The target is an RNA polymerase sigma factor of the ECF subfamily, from Actinomycetes. The site is a largely helical surface near the N-terminus of the chain shown, where a hydrophobic patch lies between acidic side chains. The binder is a helical minibinder of 75 residues. All structures and binding effects described here are computed, not measured at the bench.

Target sequence: MSAQSEDFDAFYTATHKRMVATVYAMTGDLVEAEDAVQEAYVRAWQRWDRLTRDDGDPLPWVRTVAMRLAISTWRRTRGRLLAHFRHGPDADVPELSADRVALLNALRELNPDQRQVVILHHLLDLPVEQVARETGASSGAVRTRLSRARKALGERLAEPTVFTTEGVVRHG

Starting binder: MLEELAKFLLKLAEMQGPGGKGIIKFLVRELRENSDDIEVMKEILEIIKDIVKDSIPPEVFERLKRMAKKVLGED

The predicted pose of the binder on its target:
């Protein structure tokens, strides 16, 4: 068993479930989220030496790639998503709580750029500068997207417990 | 022939750790979905070979190489 295989397996085990949940918050579709995440891990495997050189952390890079793939797929399949909803699809998501479903539905009211920055900043607690690096936007653009997202989400961003790392949604 | 290779690759995936297994299963699906693009298939198979080469017996790896050549149309 190679050192790269052992390091990659440890990384995958430590990050995979949270990565899928993060990307699922973006897509609203577990199959799409799993696919984007797995492709990002394949790309990380191919670049493992570069990503881990000088004690580098592959996590931000993998997350960036997975999110970009998820956004690209969303654009291509928008018409298919509408047809899918008409069809009354199977539940693709295992056993979600009502609180988590409400959070995901609120996020879907945002356009993809707004949704991405909310997920990274409010759900993952990344500082604006890190969000800017991962999205390829300026810190000013990130702050603007967050401000607009807050208006679109209304009372949810005003609640102190909304958008914790566990995704707990305060409700009545 | 492709399906025979895909089934063999899925058996190899079960021999890997969680990361290797996850990405090989994904890659096998990509292989099937891109079966009409030899360059994409070749790239996918090179990645799978790189993942498994140090974790399977040499004779199993040689079998993988022969099966991949047949699927790619290489003698």
């Amino acid at each position: 068993m190679s050192a790269q295989s052992e390091d990659f397996d440890a990384f995958y085990t430590a990050t995979h479930k949270r990565m899928v949940a993060t990307v699922y918050a973006m897509t609203g579709d577990l199959v799409e989220a799993e696919d984007a995440v797995q492709e990002a891990y394949v790309r990380a495997w191919q670049r493992w030496d570069r990503l881990t050189r000088d004690d580098g952390d592959p996590l931000p890079w993998v997350r960036t790639v997975a999110m970009r793939l998820a956004i690209s797929t969303w654009r291509r399949t928008r018409g298919r998503l509408l047809a899918h909803f008409r069809h009354g699809p199977d539940a693709d998501v295992p056993e979600l709580s009502a609180d988590r479903v409400a959070l995901l539905n609120a996020l879907r009211e945002l356009n993809p750029d707004q949704r991405q920055v909310v997920i990274l900043h409010h759900l993952l607690d990344l500082p604006v500068e890190q969000v800017a690096r991962e999205t390829g936007a300026s810190s000013g653009a990130v702050r603007t997207r967050l401000s607009r997202a807050r208006k679109a989400l209304g009372e949810r961003l005003a609640e102190p417990t909304v958008f914790t790392t566990e995704g707990v949604v305060r409700h009545g | 022939m492709l399906e025979e290779l895909a089934k063999f690759l899925l058996k190899l995936a079960e021999m890997q750790g969680p990361g290797g297994k996850g990405i090989i299963k994904f890659l096998v699906r990509e292989l099937r979905e891109n079966s009409d693009d030899i360059e994409v298939m070749k790239e996918i198979l090179e990645i799978i070979k790189d993942i498994v080469k140090d974790s399977i017996p040499p004779e199993v790896f040689e079998r993988l190489k022969r099966m991949a050549k047949k699927v790619l149309g290489e003698d």

In the starting model, the binder's helix 2 lies across the site. At its beginning, P18 rests against target D9, which also hydrogen-bonds to the backbone of G19 and G20. Binder I23 sits among target F8, Y41, V42 and W45. Further along, F26 covers target D35, Q38, E39 and V42, L27 touches target V42, and R29 forms a salt bridge with target D35. From the binder's helix 3, I47 meets target V42 and Q46, while D50 hydrogen-bonds to target W45 and I51 leans on its ring.

Each round mutates the reference, meaning the best binder so far.

## Round 1: I51→L

The binder bearing I51→L is predicted to stick to the target less well than the reference. I51 lies against target W45, whereas the leucine variant cannot be placed reliably. Leucine is similar in size and hydrophobicity but branches further from the backbone, so shape probably matters here. I51 stays.

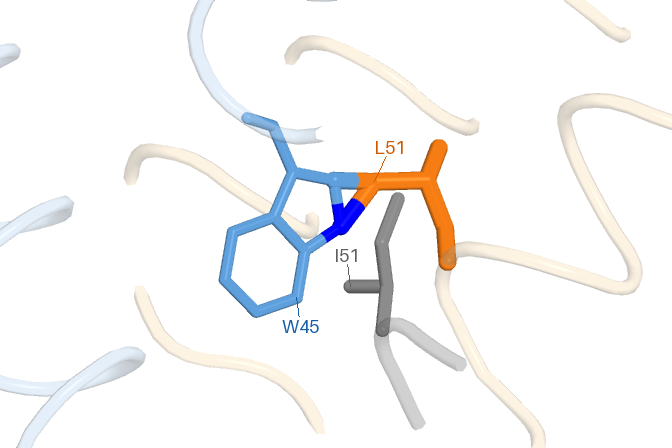
I51→L beside target W45, with the old side chain in gray, the new one in orange and the target residue in blue. Throughout, dashed lines are the polar contacts of just the one model drawn; the text counts only contacts that most of the models share.

## Round 2: I24→V

The I24→V variant is a keeper, modelled to bind better, and becomes the reference. Neither residue at this helix 2 position makes a lasting contact with the target, so the contacts do not explain the gain. The smaller side chain may alter the binder's internal packing.

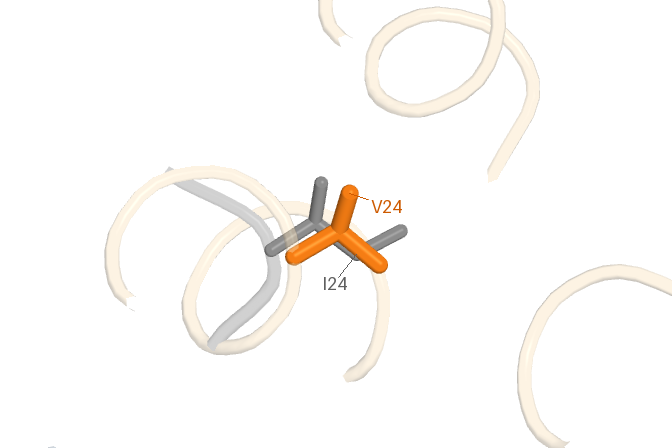
I24→V, with no target residue close enough to be drawn.

## Round 3: F26→S + D54→M

Under F26→S + D54→M, predicted binding is severely impaired, and the pair is dropped. In the reference, F26 covers target Q38, E39 and V42, and loop residue D54 touches target S2. The variant has no dependable binding mode. Losing the broad ring is a plausible cause, but the two effects cannot be separated.

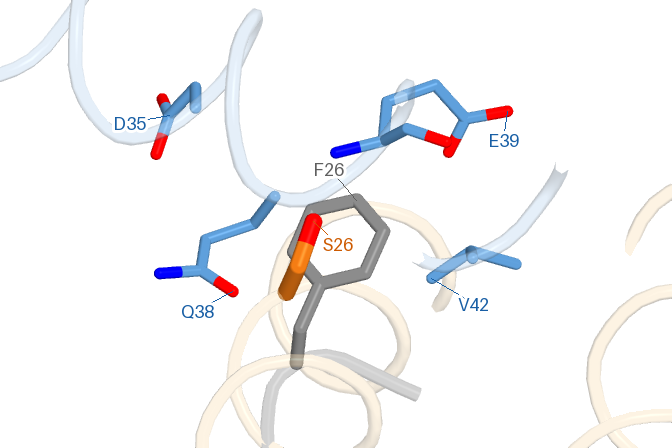
F26→S with target D35, Q38, E39 and V42.

## Round 4: I51→S

For I51→S, computed affinity is sharply down, so the reference stands. The model no longer settles on a position for the binder. Serine is small and polar, and presumably cannot cover target W45 as isoleucine does. Together with the leucine result, this suggests a need for hydrophobic bulk of a particular shape.

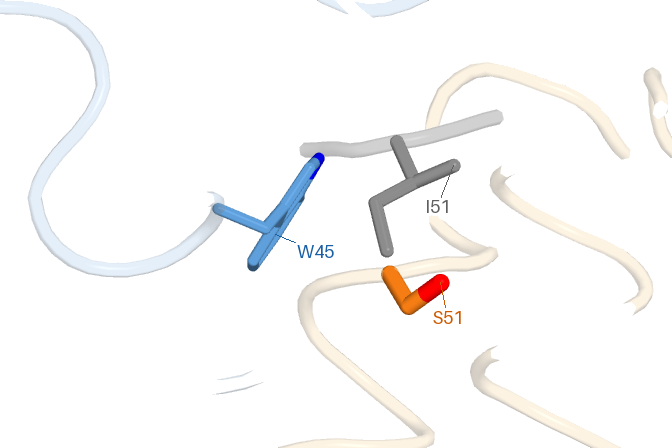
I51→S beside target W45.

## Round 5: G19→I

In silico, the G19→I variant's affinity falls far below that of the reference, and glycine is retained. The G19 backbone hydrogen-bonds to target D9; with isoleucine, the binder's placement becomes uncertain. Glycine allows a very close approach, and a branched side chain probably crowds the start of helix 2 away from the target.

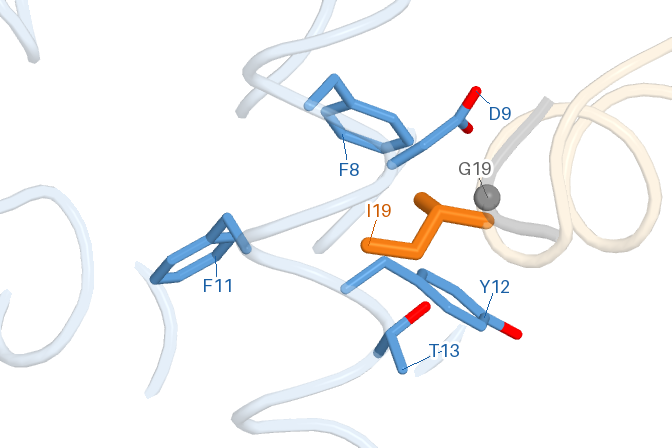
G19→I laid onto the earlier design's pose, with target F8, D9, F11, Y12 and T13.

## Round 6: E30→Q

The binder bearing E30→Q is expected to hold the target better than the reference, and takes its place. E30, on helix 2, has no stable partner on the target, while Q30 rests against target F85, outside the main site. That contact may help, as may removing a negative charge from a helix that faces acidic residues.

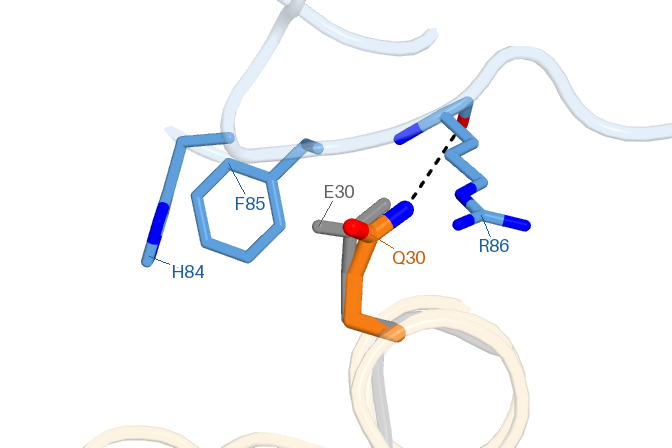
E30→Q with target H84, F85 and R86, the old binder laid onto the new pose.

## Round 7: F26→Y + R29→K

The F26→Y + R29→K variant is kept as the new reference, with better predicted binding. Y26 preserves the ring's packing against target D35, Q38, E39 and V42 and adds a hydrogen bond to E39. K29 maintains the salt bridge to target D35 but loses arginine's contact with target G88. A tyrosine hydroxyl suits a neighbouring carboxylate, which makes an attractive explanation, although neither mutation is tested alone.

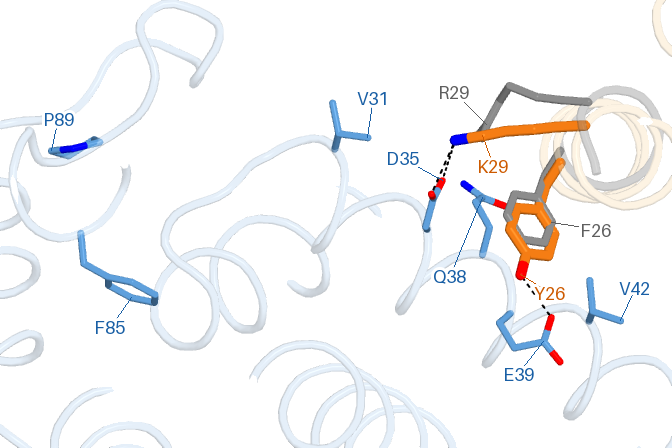
F26→Y + R29→K with target V31, D35, Q38, E39, V42, F85 and P89.

## Round 8: E33→K

Under E33→K, modelled binding is preserved without a gain, so E33 remains. Neither side chain engages the target consistently. Tolerance of a full charge reversal suggests that this end of helix 2 lies outside the working interface.

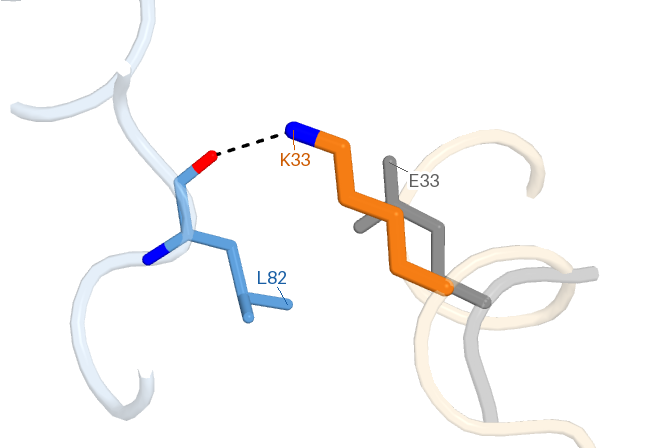
E33→K with target L82.

## Round 9: G19→V + D54→V

With G19→V + D54→V, the affinity prediction goes steeply down, and both are discarded. The reference has G19 bonded through its backbone to target D9 and D54 only grazing target M1 and S2; the variant yields no trustworthy complex. Valine may crowd the helix start as proposed for isoleucine, though the loop mutation could contribute.

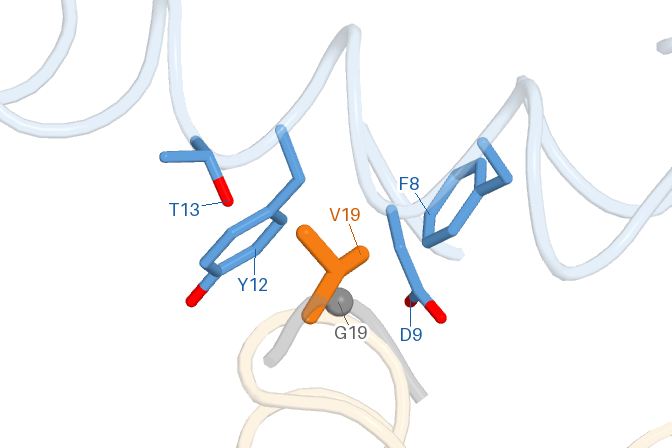
G19→V laid onto the earlier design's pose, with target F8, D9, Y12 and T13.

## Round 10: G19→S + D54→N

The computed affinity of G19→S + D54→N declines greatly relative to the reference, which stays. Locally, S19 looks well connected: it keeps the backbone bond to target D9, adds another hydrogen bond to it, and packs against target F8, D9 and Y12. N54 loses the faint contact with target M1 and S2.

Elsewhere, however, binder P18 and G20 lose their hold on target D9, and I23 parts from target W45. Even a small side chain at position 19 seems to shift helix 2, although a role for N54 cannot be excluded. New contacts at a mutated residue can come at the expense of its neighbours.

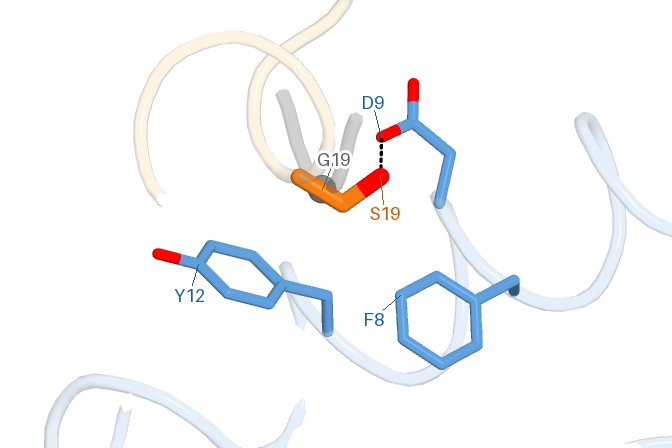
G19→S with target F8, D9 and Y12.

## Round 11: G20→Q

The binder bearing G20→Q is predicted to stick about as well as the reference, and is not adopted. Q20 retains the backbone bond to target D9, hydrogen-bonds to target S5, and lies against S5 and W45. There is evidently more room here than at position 19, but the cost of ordering a flexible side chain may offset the added contacts.

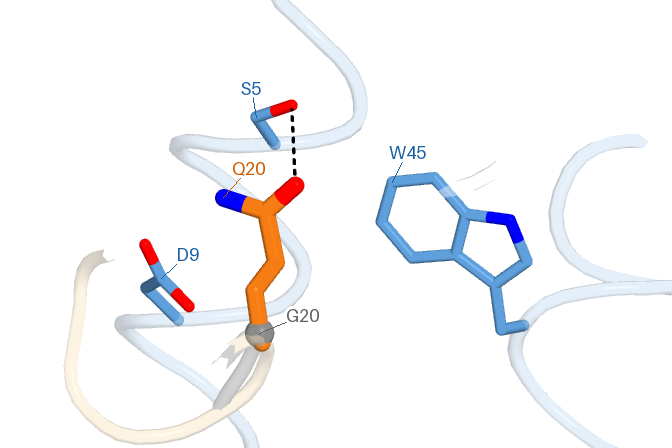
G20→Q with target S5, D9 and W45.

## Round 12: G22→A + K29→R

The G22→A + K29→R variant brings no predicted gain or loss, leaving the reference unchanged. On helix 2, G22 only brushes target Y12 and Q38, whereas alanine's methyl settles against Y12. Arginine pairs with target D35 just as lysine does. Unless opposing effects cancel, either positive residue serves at position 29.

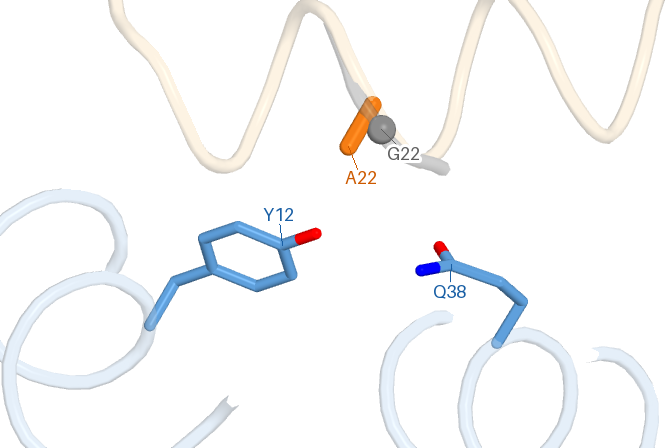
G22→A with target Y12 and Q38.

## Round 13: I47→V

Under I47→V, binding is essentially preserved in the model, and I47 is retained. Isoleucine packs against target V42 and Q46, which the shorter valine scarcely reaches. Close packing at this helix 3 position therefore seems to contribute little.

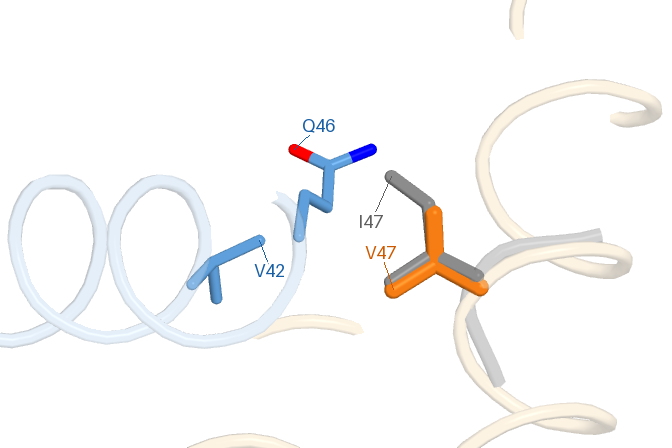
I47→V with target V42 and Q46.

## Round 14: Y26→P + D50→I

For Y26→P + D50→I, expected affinity is far down, and neither is carried forward. The pair removes both the ring that lies over target D35, Q38, E39 and V42 and the carboxylate suited to bonding with target W45. No convincing docked arrangement remains. Proline may also distort helix 2, but the damage cannot be assigned to one mutation.

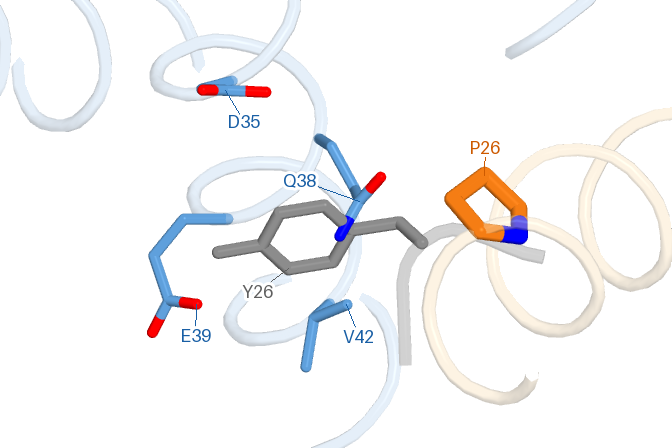
Y26→P with target D35, Q38, E39 and V42.

## Round 15: Y26→R + L27→Y

In silico, Y26→R + L27→Y has far lower affinity than the reference, and is set aside. The reference has Y26 hydrogen-bonded to target E39, with both Y26 and L27 against target V42; the variant cannot be docked with confidence. Arginine might seem suited to the nearby acids, but it may not replace the ring's packing, and tyrosine may be too bulky at position 27.

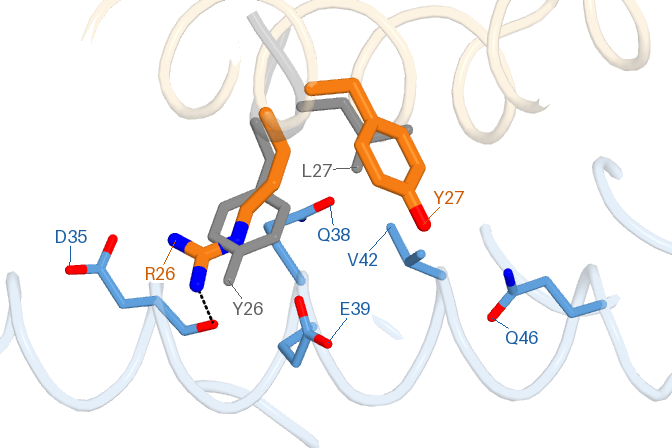
Y26→R + L27→Y with target D35, Q38, E39, V42 and Q46.

## The resulting binder

The best design is the reference from round 7, carrying I24→V + F26→Y + R29→K + E30→Q. It is predicted to bind far better than the starting binder, and its interface is modelled with confidence.

Final binder: MLEELAKFLLKLAEMQGPGGKGIVKYLVKQLRENSDDIEVMKEILEIIKDIVKDSIPPEVFERLKRMAKKVLGED

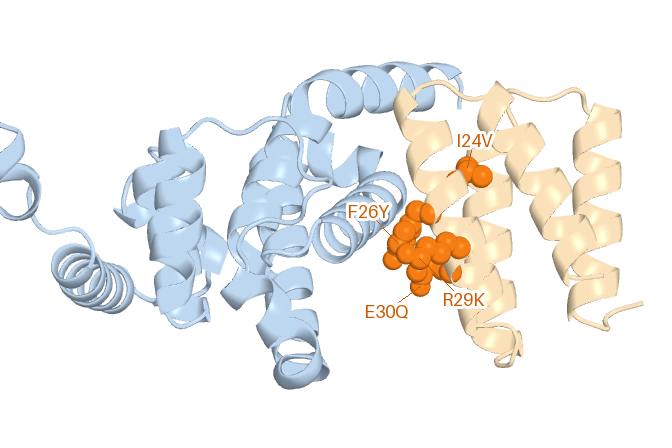
The whole final complex, with the target in pale blue, the binder in pale orange and the side chains that differ from the start as orange spheres.

## What this target wants

The predictions favor a helix that begins snugly against target D9, with P18 packing there and the backbone at positions 19 and 20 supplying hydrogen bonds. Glycine is preferred at 19, while 20 also accepts glutamine. The hydrophobic centre, around target V42 and W45, is met by binder I23, L27 and I51, with D50 bonding to W45. I23 is never varied, and L27 and D50 change only in pairs, so their roles rest mainly on the modelled contacts.

On the acidic side, the favored binder has an aromatic ring at 26, where tyrosine can bond to target E39, and a positive residue at 29 opposite target D35. Valine at 24 and glutamine at 30 also improve predicted binding, although neither makes a steady contact in the final complex. Binder positions 22, 33 and 47 tolerate the substitutions tried.

The predictions argue against adding a side chain at 19, replacing I51 with leucine or serine and, on the evidence of paired mutations only, giving up the ring at 26.